User: The target is the DUF4142 domain-containing protein from Sphingomonas crocodyli.

Its sequence is: MSAQTYVMKAGASDLYEKTASQIALESTTNPGVKSFATMMVSDHSQSSAKVKAAAAKSGLTVKPPVLEPKQQSMIAALRATKGPARDALYISQQKAAHQEALALHQSYGKSGTSVPLKTAAGEIVPVVQHHIEILAKMK

The starting nanobody, numbered sequentially along its chain, is: QVQLQESGGGLVQAGGSLRLSCKASGIIVSDYLMTWYRQAPGKERELVALILGDKTGNTVDSVKGRFTISRDNVQNTVYLEMNNLKPEDTAVYYCNAIAMRGSGLYWGQGTQVTVSS

Computed backbone of the complex, before any changes:
């Protein structure tokens, strides 16, 4: 995939993660969900900053991220749920979304053409892997 | 090829009931987040009900106690039971399937529901 496409998809992924986690934080009383969602807001903000800086080094113009259609539907589903049902849906979504994010960053880190963005992708992979390990112990 | 086919719409008087069906092919509905959306004239499409893996569906506050979503795994079909219908429920109703793994996002063509006063 092109450097521009990677930047767009990484930005959309991080925006989804921050948005979903903020919705969970609005309502959750589950300490595990609260701790995880707080980490998601922090870590995916840092990931976005890494990608933005690397895109600048690659000479790319970075536009504000937008959610992809599937991500929009996933956010709508979170907003439509309440209480423990929201927490459960959030964790299910997080498990699926992190597998997709891992594949995105691993693929660009291996086969990407922009050295700064490949480096950023390679630094994000272990962060995403750590999130996946935490999610596997939840429920 | 994935297809979602809605049916069961029509004209009904206020206070009446309808059951919408969403028959799926190319996917197994129990593996997807299945949702119903509606779009009234001049308005944004809004989610009204969803069901995922737990057999119990959820509805939004605007249709509280009046709508029920359910799933029939043998028929590979999702239903929206709509009771005590009101004129403000008039809309095109869409079935939507979101893959929990992978990139699948599918929409049906919609079925019109018209509630007369």
């Amino acid at each position: 995939m092109s450097a521009q496409t990677y930047v767009m998809k990484a930005g959309a992924s991080d925006l989804y993660e921050k948005t979903a986690s903020q919705i969970a934080l609005e309502s959750t009383t589950n300490p595990g969900v609260k701790s995880f969602a707080t980490m998601m807001v922090s870590d995916h903000s840092q990931s976005s900053a890494k990608v933005k800086a690397a895109a600048a080094k690659s000479g790319l113009t970075v536009k504000p991220p937008v959610l992809e259609p599937k991500q929009q539907s996933m956010i709508a589903a979170l907003r439509a749920t309440k209480g423990p049902a929201r927490d459960a849906l959030y964790i299910s979504q997080q498990k699926a979304a992190h597998q997709e994010a891992l594949a995105l960053h691993q693929s660009y880190g291996k086969s990407g053409t922009s050295v700064p963005l490949k480096t950023a992708a390679g630094e994000i992979v272990p962060v995403v892997q750590h999130h996946i390990e935490i999610l596997a112990k939840m429920k | 090829q994935v297809q979602l086919q809605e049916s069961g719409g029509g004209l009904v008087q206020a206070g009446g009931s309808l059951r919408l069906s969403c028959k799926a092919s190319g996917i197994i509905v129990s593996d997807y987040l299945m949702t119903w959306y509606r779009q009234a004239p001049g308005k944004e499409r809004e989610l009204v009900a969803l069901i995922l893996g737990d057999k119990t569906g959820n509805t939004v506050d605007s249709v509280k106690g009046r709508f029920t979503i359910s799933r029939d795994n043998v028929q590979n079909t999702v239903y929206l039971e709509m009771n005590n219908l009101k004129p403000e429920d008039t809309a095109v109703y869409y079935c939507n399937a979101i893959a929990m793994r992978g990139s699948g996002l599918y929409w049906g063509q919609g079925t019109q529901v018209t509630v007369s006063s």

Expert: All structures and binding effects here come from computation rather than measurement, so they may be mistaken.

User: What does p.Ile98His do in the nanobody's CDR3?

Expert: It gives a large predicted loss. Ile98 rests against the target's Lys70 and Ser73, whereas with histidine the nanobody cannot be placed reliably. A polar ring may fit poorly where an aliphatic side chain meets the hydrocarbon stem of lysine. The starting design remains the parent, the best design so far.

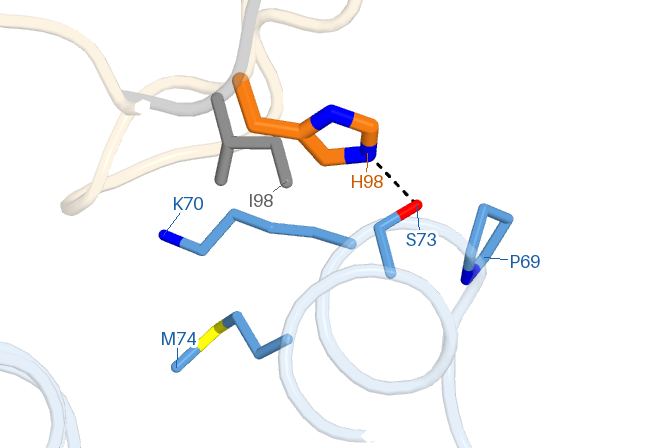
The p.Ile98His swap, with the old side chain gray, the new one orange, and target Pro69, Lys70, Ser73 and Met74 blue. Throughout, dashed lines are the polar contacts of just the one model drawn; the text goes by what most predictions agree on, which may be fewer bonds.

User: And p.Leu105Ile, in the same loop?

Expert: This mutant is a much poorer predicted binder. Leu105 lies against target Pro69 and Lys70, and no dependable arrangement emerges with isoleucine. The two side chains are equal in size and both hydrophobic, which suggests that the position of the branch matters.

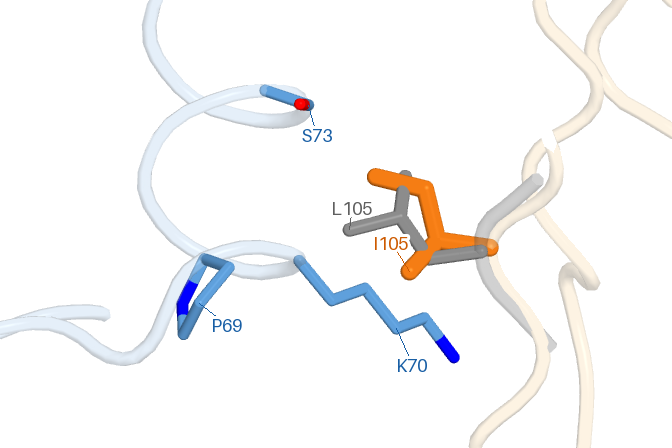
The p.Leu105Ile swap beside target Pro69, Lys70 and Ser73.

User: What about p.Lys55Ile/p.Asn58His in CDR2?

Expert: The pair is predicted to strengthen binding, and this mutant becomes the parent. Lys55 has no stable partner, but Ile55 reaches target Ala88 and Leu89, a natural match for a nonpolar side chain. His58 keeps asparagine's contact with target Thr81, adds Ala85 and hydrogen-bonds to the backbone of Ala80. Binder Leu47 loses target Ala76. Either swap, or both, could account for the gain.

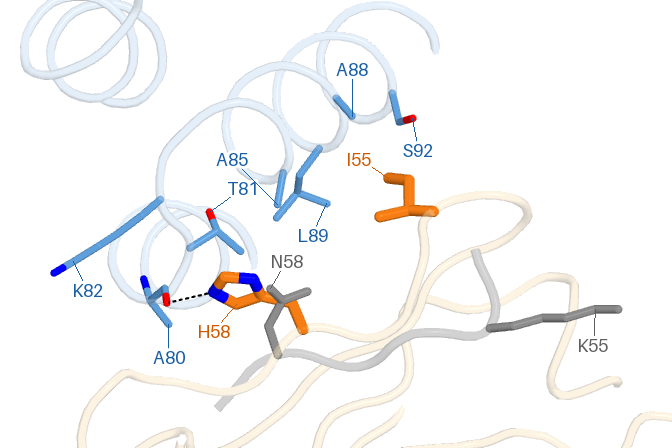
The p.Lys55Ile/p.Asn58His swaps with target Ala80, Thr81, Ala85, Ala88 and Leu89.

User: How does p.Leu33Ile in CDR1 fare?

Expert: The modelled interaction gets much weaker. Leu33 sits against target Leu89, while isoleucine only grazes Leu89 and Gln93. Moving the branch next to the backbone may shorten the side chain's effective reach or disturb the local shape.

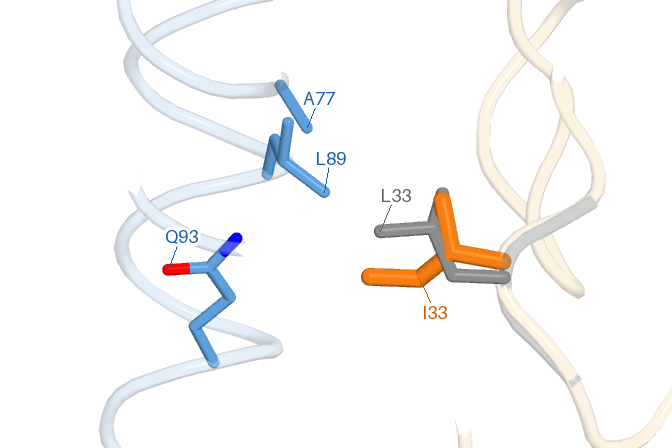
The p.Leu33Ile swap near target Ala77, Leu89 and Gln93.

User: What happens with p.His58Thr/p.Leu105Val?

Expert: It is expected to hurt considerably. Thr58 retains target Thr81 but lacks histidine's Ala80 hydrogen bond and Ala85 contact. Val105 meets target Lys70, where the parent's leucine meets Pro69. Binder Leu33 and Val60 also lose target Leu89 and Ala80, respectively. Both new side chains are shorter and may cover the surface less well, but their effects cannot be separated.

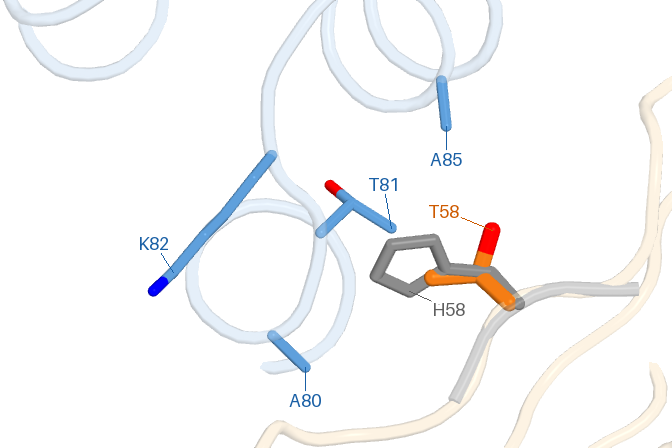
The p.His58Thr swap with target Ala80, Thr81, Lys82 and Ala85.

User: And p.Gly102Ile in CDR3?

Expert: That is a predicted loss. The backbone of Gly102 hydrogen-bonds to target Lys70 and Glu100, and isoleucine keeps only the Lys70 bond. Binder Arg101 loses target Ala96, although binder Leu105 picks up Lys70. Glycine allows backbone angles that isoleucine resists, so it may let the loop reach both partners.

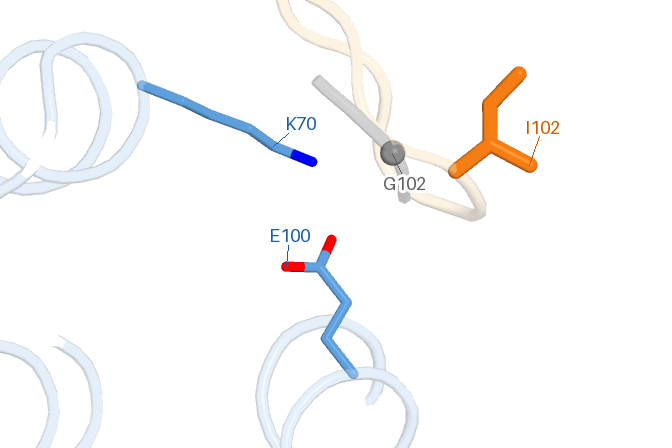
The p.Gly102Ile swap beside target Lys70 and Glu100.

User: What does p.Thr56Val/p.His58Asn do in CDR2?

Expert: Predicted binding is essentially unchanged, so the parent stays. Thr56 has no consistent contact, whereas Val56 settles against target Ala85 and Leu89, and binder Ile55 gives up Leu89. Asn58 preserves the hydrogen bond to target Ala80 but loses histidine's packing against Thr81 and Ala85. A benefit at one position may offset a cost at the other.

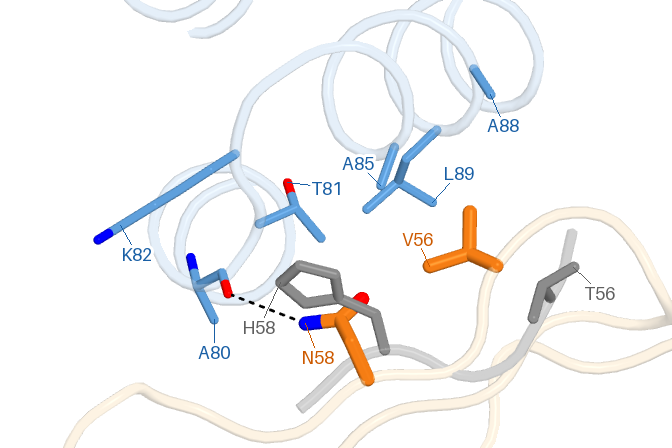
The p.Thr56Val/p.His58Asn swaps with target Ala80, Thr81, Ala85 and Leu89.

User: How about p.Ile55Gly?

Expert: This swap is predicted to weaken binding sharply. Glycine has no side chain to replace isoleucine's contacts with target Ala88 and Leu89. Elsewhere, binder His58 loses its hydrogen bond to target Ala80, and binder Leu33 and Arg101 lose target Leu89 and Ala96. New contacts from binder Leu47 and Leu105 to target Ala76 and Lys70 do not compensate. Such scattered changes suggest that Ile55 helps seat the whole nanobody.

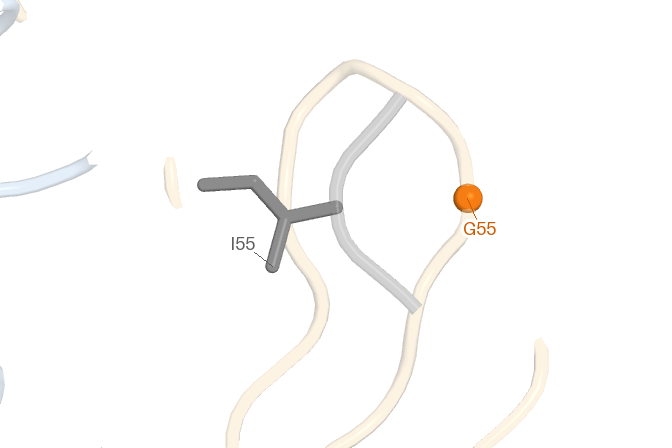
The p.Ile55Gly swap, with the parent overlaid on the mutant's pose.

User: What comes of p.Leu50Met/p.Gly102Tyr, in CDR2 and CDR3?

Expert: The result is a far poorer predicted binder. In the parent, Leu50 contacts target Ala77 and Thr81, and Gly102 bonds to target Lys70 and Glu100. The mutant has no trustworthy placement to compare. Methionine is more flexible than leucine and tyrosine far bulkier than glycine, so either could upset the fit.

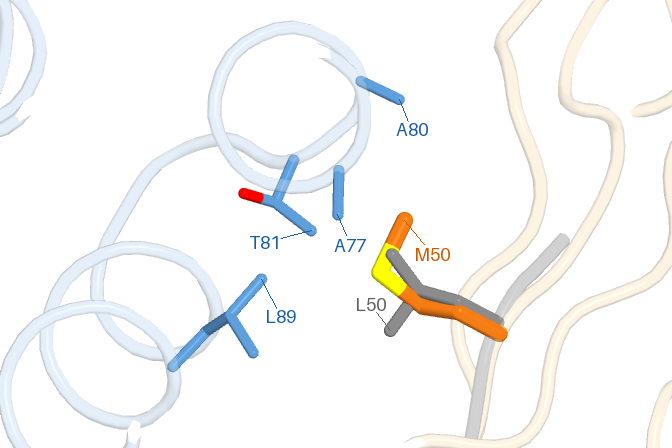
The p.Leu50Met swap among target Ala77, Ala80, Thr81 and Leu89.

User: And p.Ile55Val/p.Met100Tyr, across the same two loops?

Expert: Together they bring a large predicted loss. Ile55 covers target Ala88 and Leu89, and Met100 lies along target Ser92, Gln93 and Ala96. Where the mutant sits is uncertain. Valine shortens one side chain and tyrosine puts a rigid ring in place of a flexible one, but neither can be singled out.

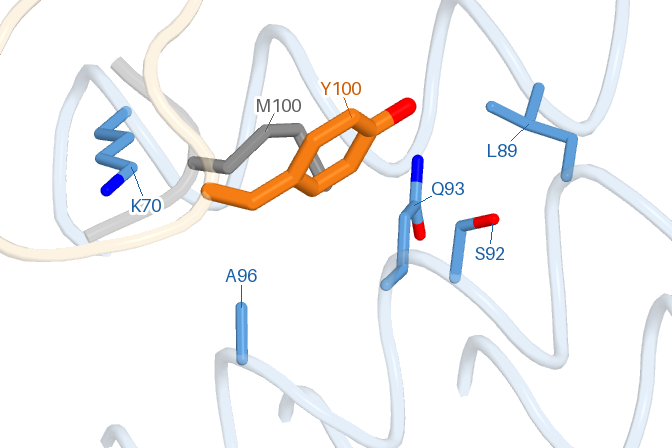
The p.Met100Tyr swap with target Lys70, Leu89, Ser92, Gln93 and Ala96.

User: What about p.Leu50Asn?

Expert: It is expected to hurt badly. Leucine offers a nonpolar surface to target Ala77 and Thr81, both of which carry methyl groups. With asparagine, no convincing complex is predicted. Its shorter, polar side chain probably packs less well and may shed water without finding hydrogen-bond partners.

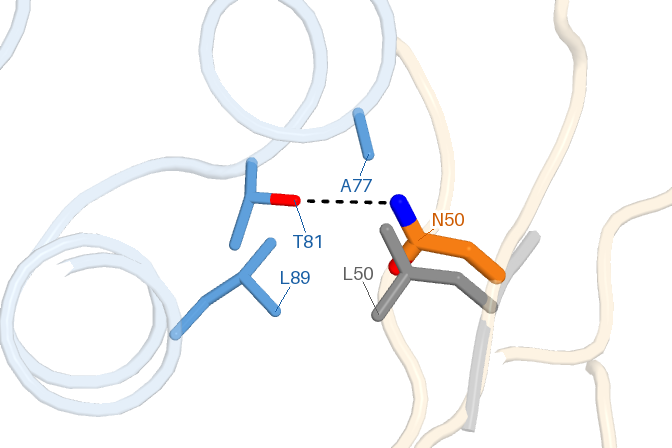
The p.Leu50Asn swap near target Ala77, Thr81 and Leu89.

User: How does p.Ile98Leu/p.Leu105Arg turn out?

Expert: The modelled interaction becomes far weaker. The parent's Ile98 touches target Lys70 and Ser73, and its Leu105 touches Pro69, while the mutant's contacts cannot be assigned with confidence. Arginine could bring positive charge too near Lys70, or leucine's different branching could spoil the packing.

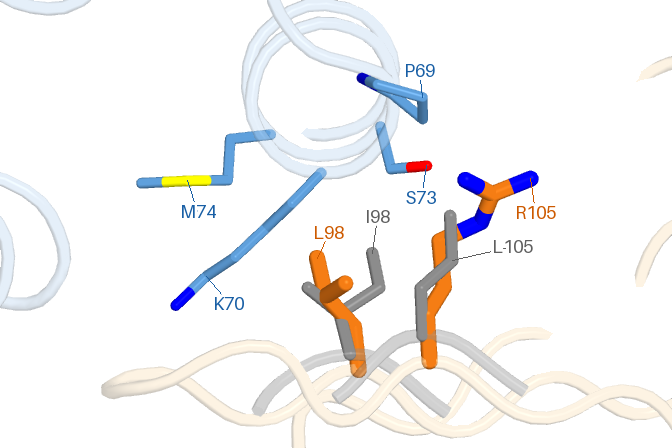
The p.Ile98Leu/p.Leu105Arg swaps with target Pro69, Lys70, Ser73 and Met74.

User: What does p.Met100Ile do?

Expert: Binding is predicted to weaken greatly. Met100 spans target Ser92, Gln93 and Ala96, and the isoleucine mutant finds no well-defined position. A long, unbranched side chain may follow this helix better than a branched or aromatic one, which would also fit the mutant containing Tyr100.

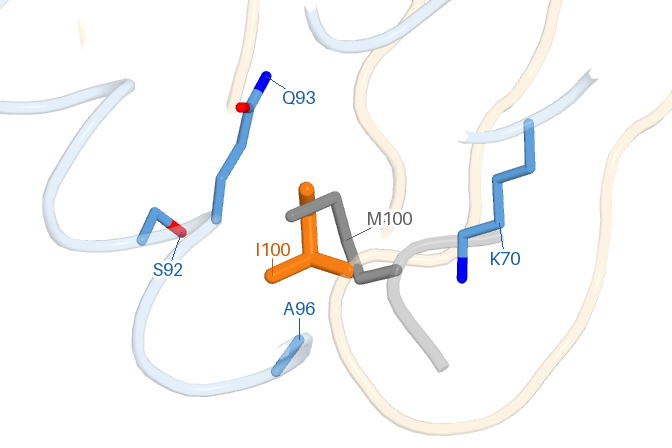
The p.Met100Ile swap beside target Lys70, Ser92, Gln93 and Ala96.

User: And p.Ile98Val?

Expert: This is a predicted gain, and the mutant becomes the parent. Valine keeps target Lys70 but drops Ser73, and binder Leu33 loosens from target Leu89. These lost contacts do not explain the improvement. Given the histidine and leucine mutants, one possibility is that the site prefers a compact side chain branched next to the backbone, at the beta carbon.

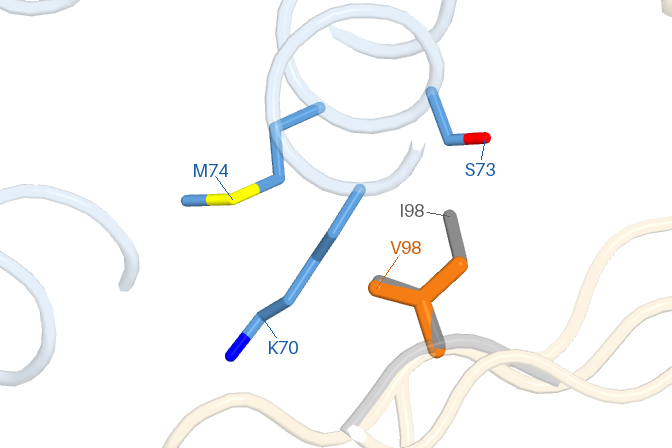
The p.Ile98Val swap with target Lys70, Ser73 and Met74.

User: What about p.Thr56Val on its own?

Expert: It is expected to help, and it joins the parent. Thr56 lacks a lasting contact, while Val56 takes over target Leu89 from binder Ile55. Replacing a hydroxyl with a methyl preserves the shape and plausibly suits that hydrophobic neighbour. This hints that p.His58Asn cancels a benefit in the earlier pair, although the parents differ.

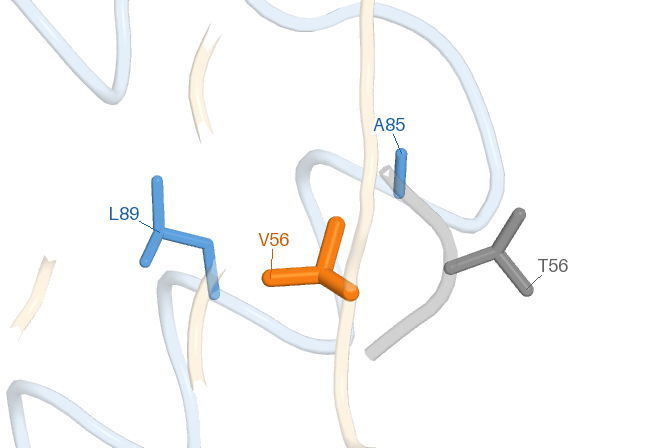
The p.Thr56Val swap beside target Ala85 and Leu89.

User: How does p.Leu33Val fare?

Expert: It makes a much poorer predicted binder and is not kept. In this parent, Leu33 only brushes target Ala77 and Leu89, and valine brushes Leu89 alone. Binder Ile55 and Arg101 also lose target Ala88 and Gln99, respectively. Since isoleucine is costly here too, beta branching may disturb how the surrounding loops meet the target.

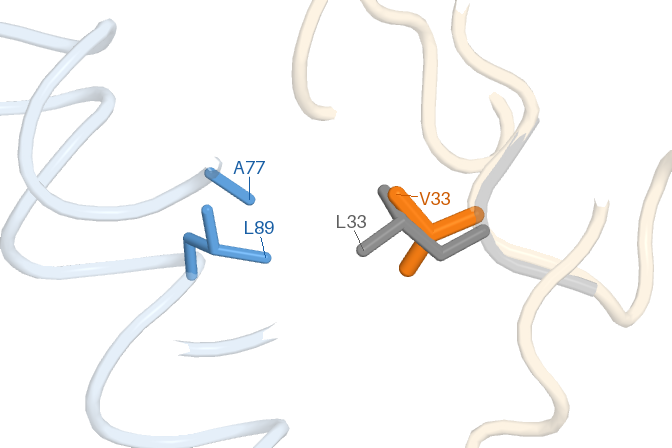
The p.Leu33Val swap near target Ala77 and Leu89.

User: Which design is best overall?

Expert: The one carrying p.Lys55Ile/p.Thr56Val/p.Asn58His/p.Ile98Val. It is a far better predicted binder than the starting nanobody, with a confidently modelled interface.

Its sequence is: QVQLQESGGGLVQAGGSLRLSCKASGIIVSDYLMTWYRQAPGKERELVALILGDIVGHTVDSVKGRFTISRDNVQNTVYLEMNNLKPEDTAVYYCNAVAMRGSGLYWGQGTQVTVSS

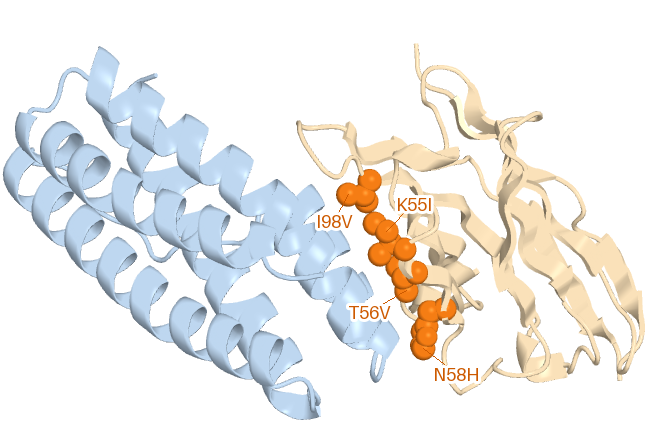
The final complex, with the target pale blue, the binder pale orange and the side chains that differ from the start as orange spheres.

User: What does this target want from a binder?

Expert: The predictions favor closely fitted, mostly nonpolar side chains against its helices, supported by a few polar links. In CDR2, that means Leu50 on target Ala77 and Thr81, with Ile55 and Val56 on target Ala88 and Leu89. Binder His58 combines packing against target Thr81 and Ala85 with a hydrogen bond to the Ala80 backbone.

In CDR3, they favor compact Val98 against target Lys70, flexible Met100 along target Ser92, Gln93 and Ala96, and Leu105 on target Pro69. Glycine suits position 102, where the backbone bonds to target Lys70 and Glu100. Other modelled contacts are untested by swaps: the backbone of binder Ala99 bonds to target Lys70, binder Arg101 lies against target Ala96 and Gln99, framework Leu47 meets target Ala80, and framework Asp61 forms a salt bridge with target Lys82.

On the nanobody, the predictions argue against asparagine at 50, glycine at 55, histidine at 98, isoleucine at 102, and beta-branched residues at 33, 100 and 105. Hydrophobicity alone appears insufficient, since even exchanging leucine for isoleucine can bring a large predicted loss.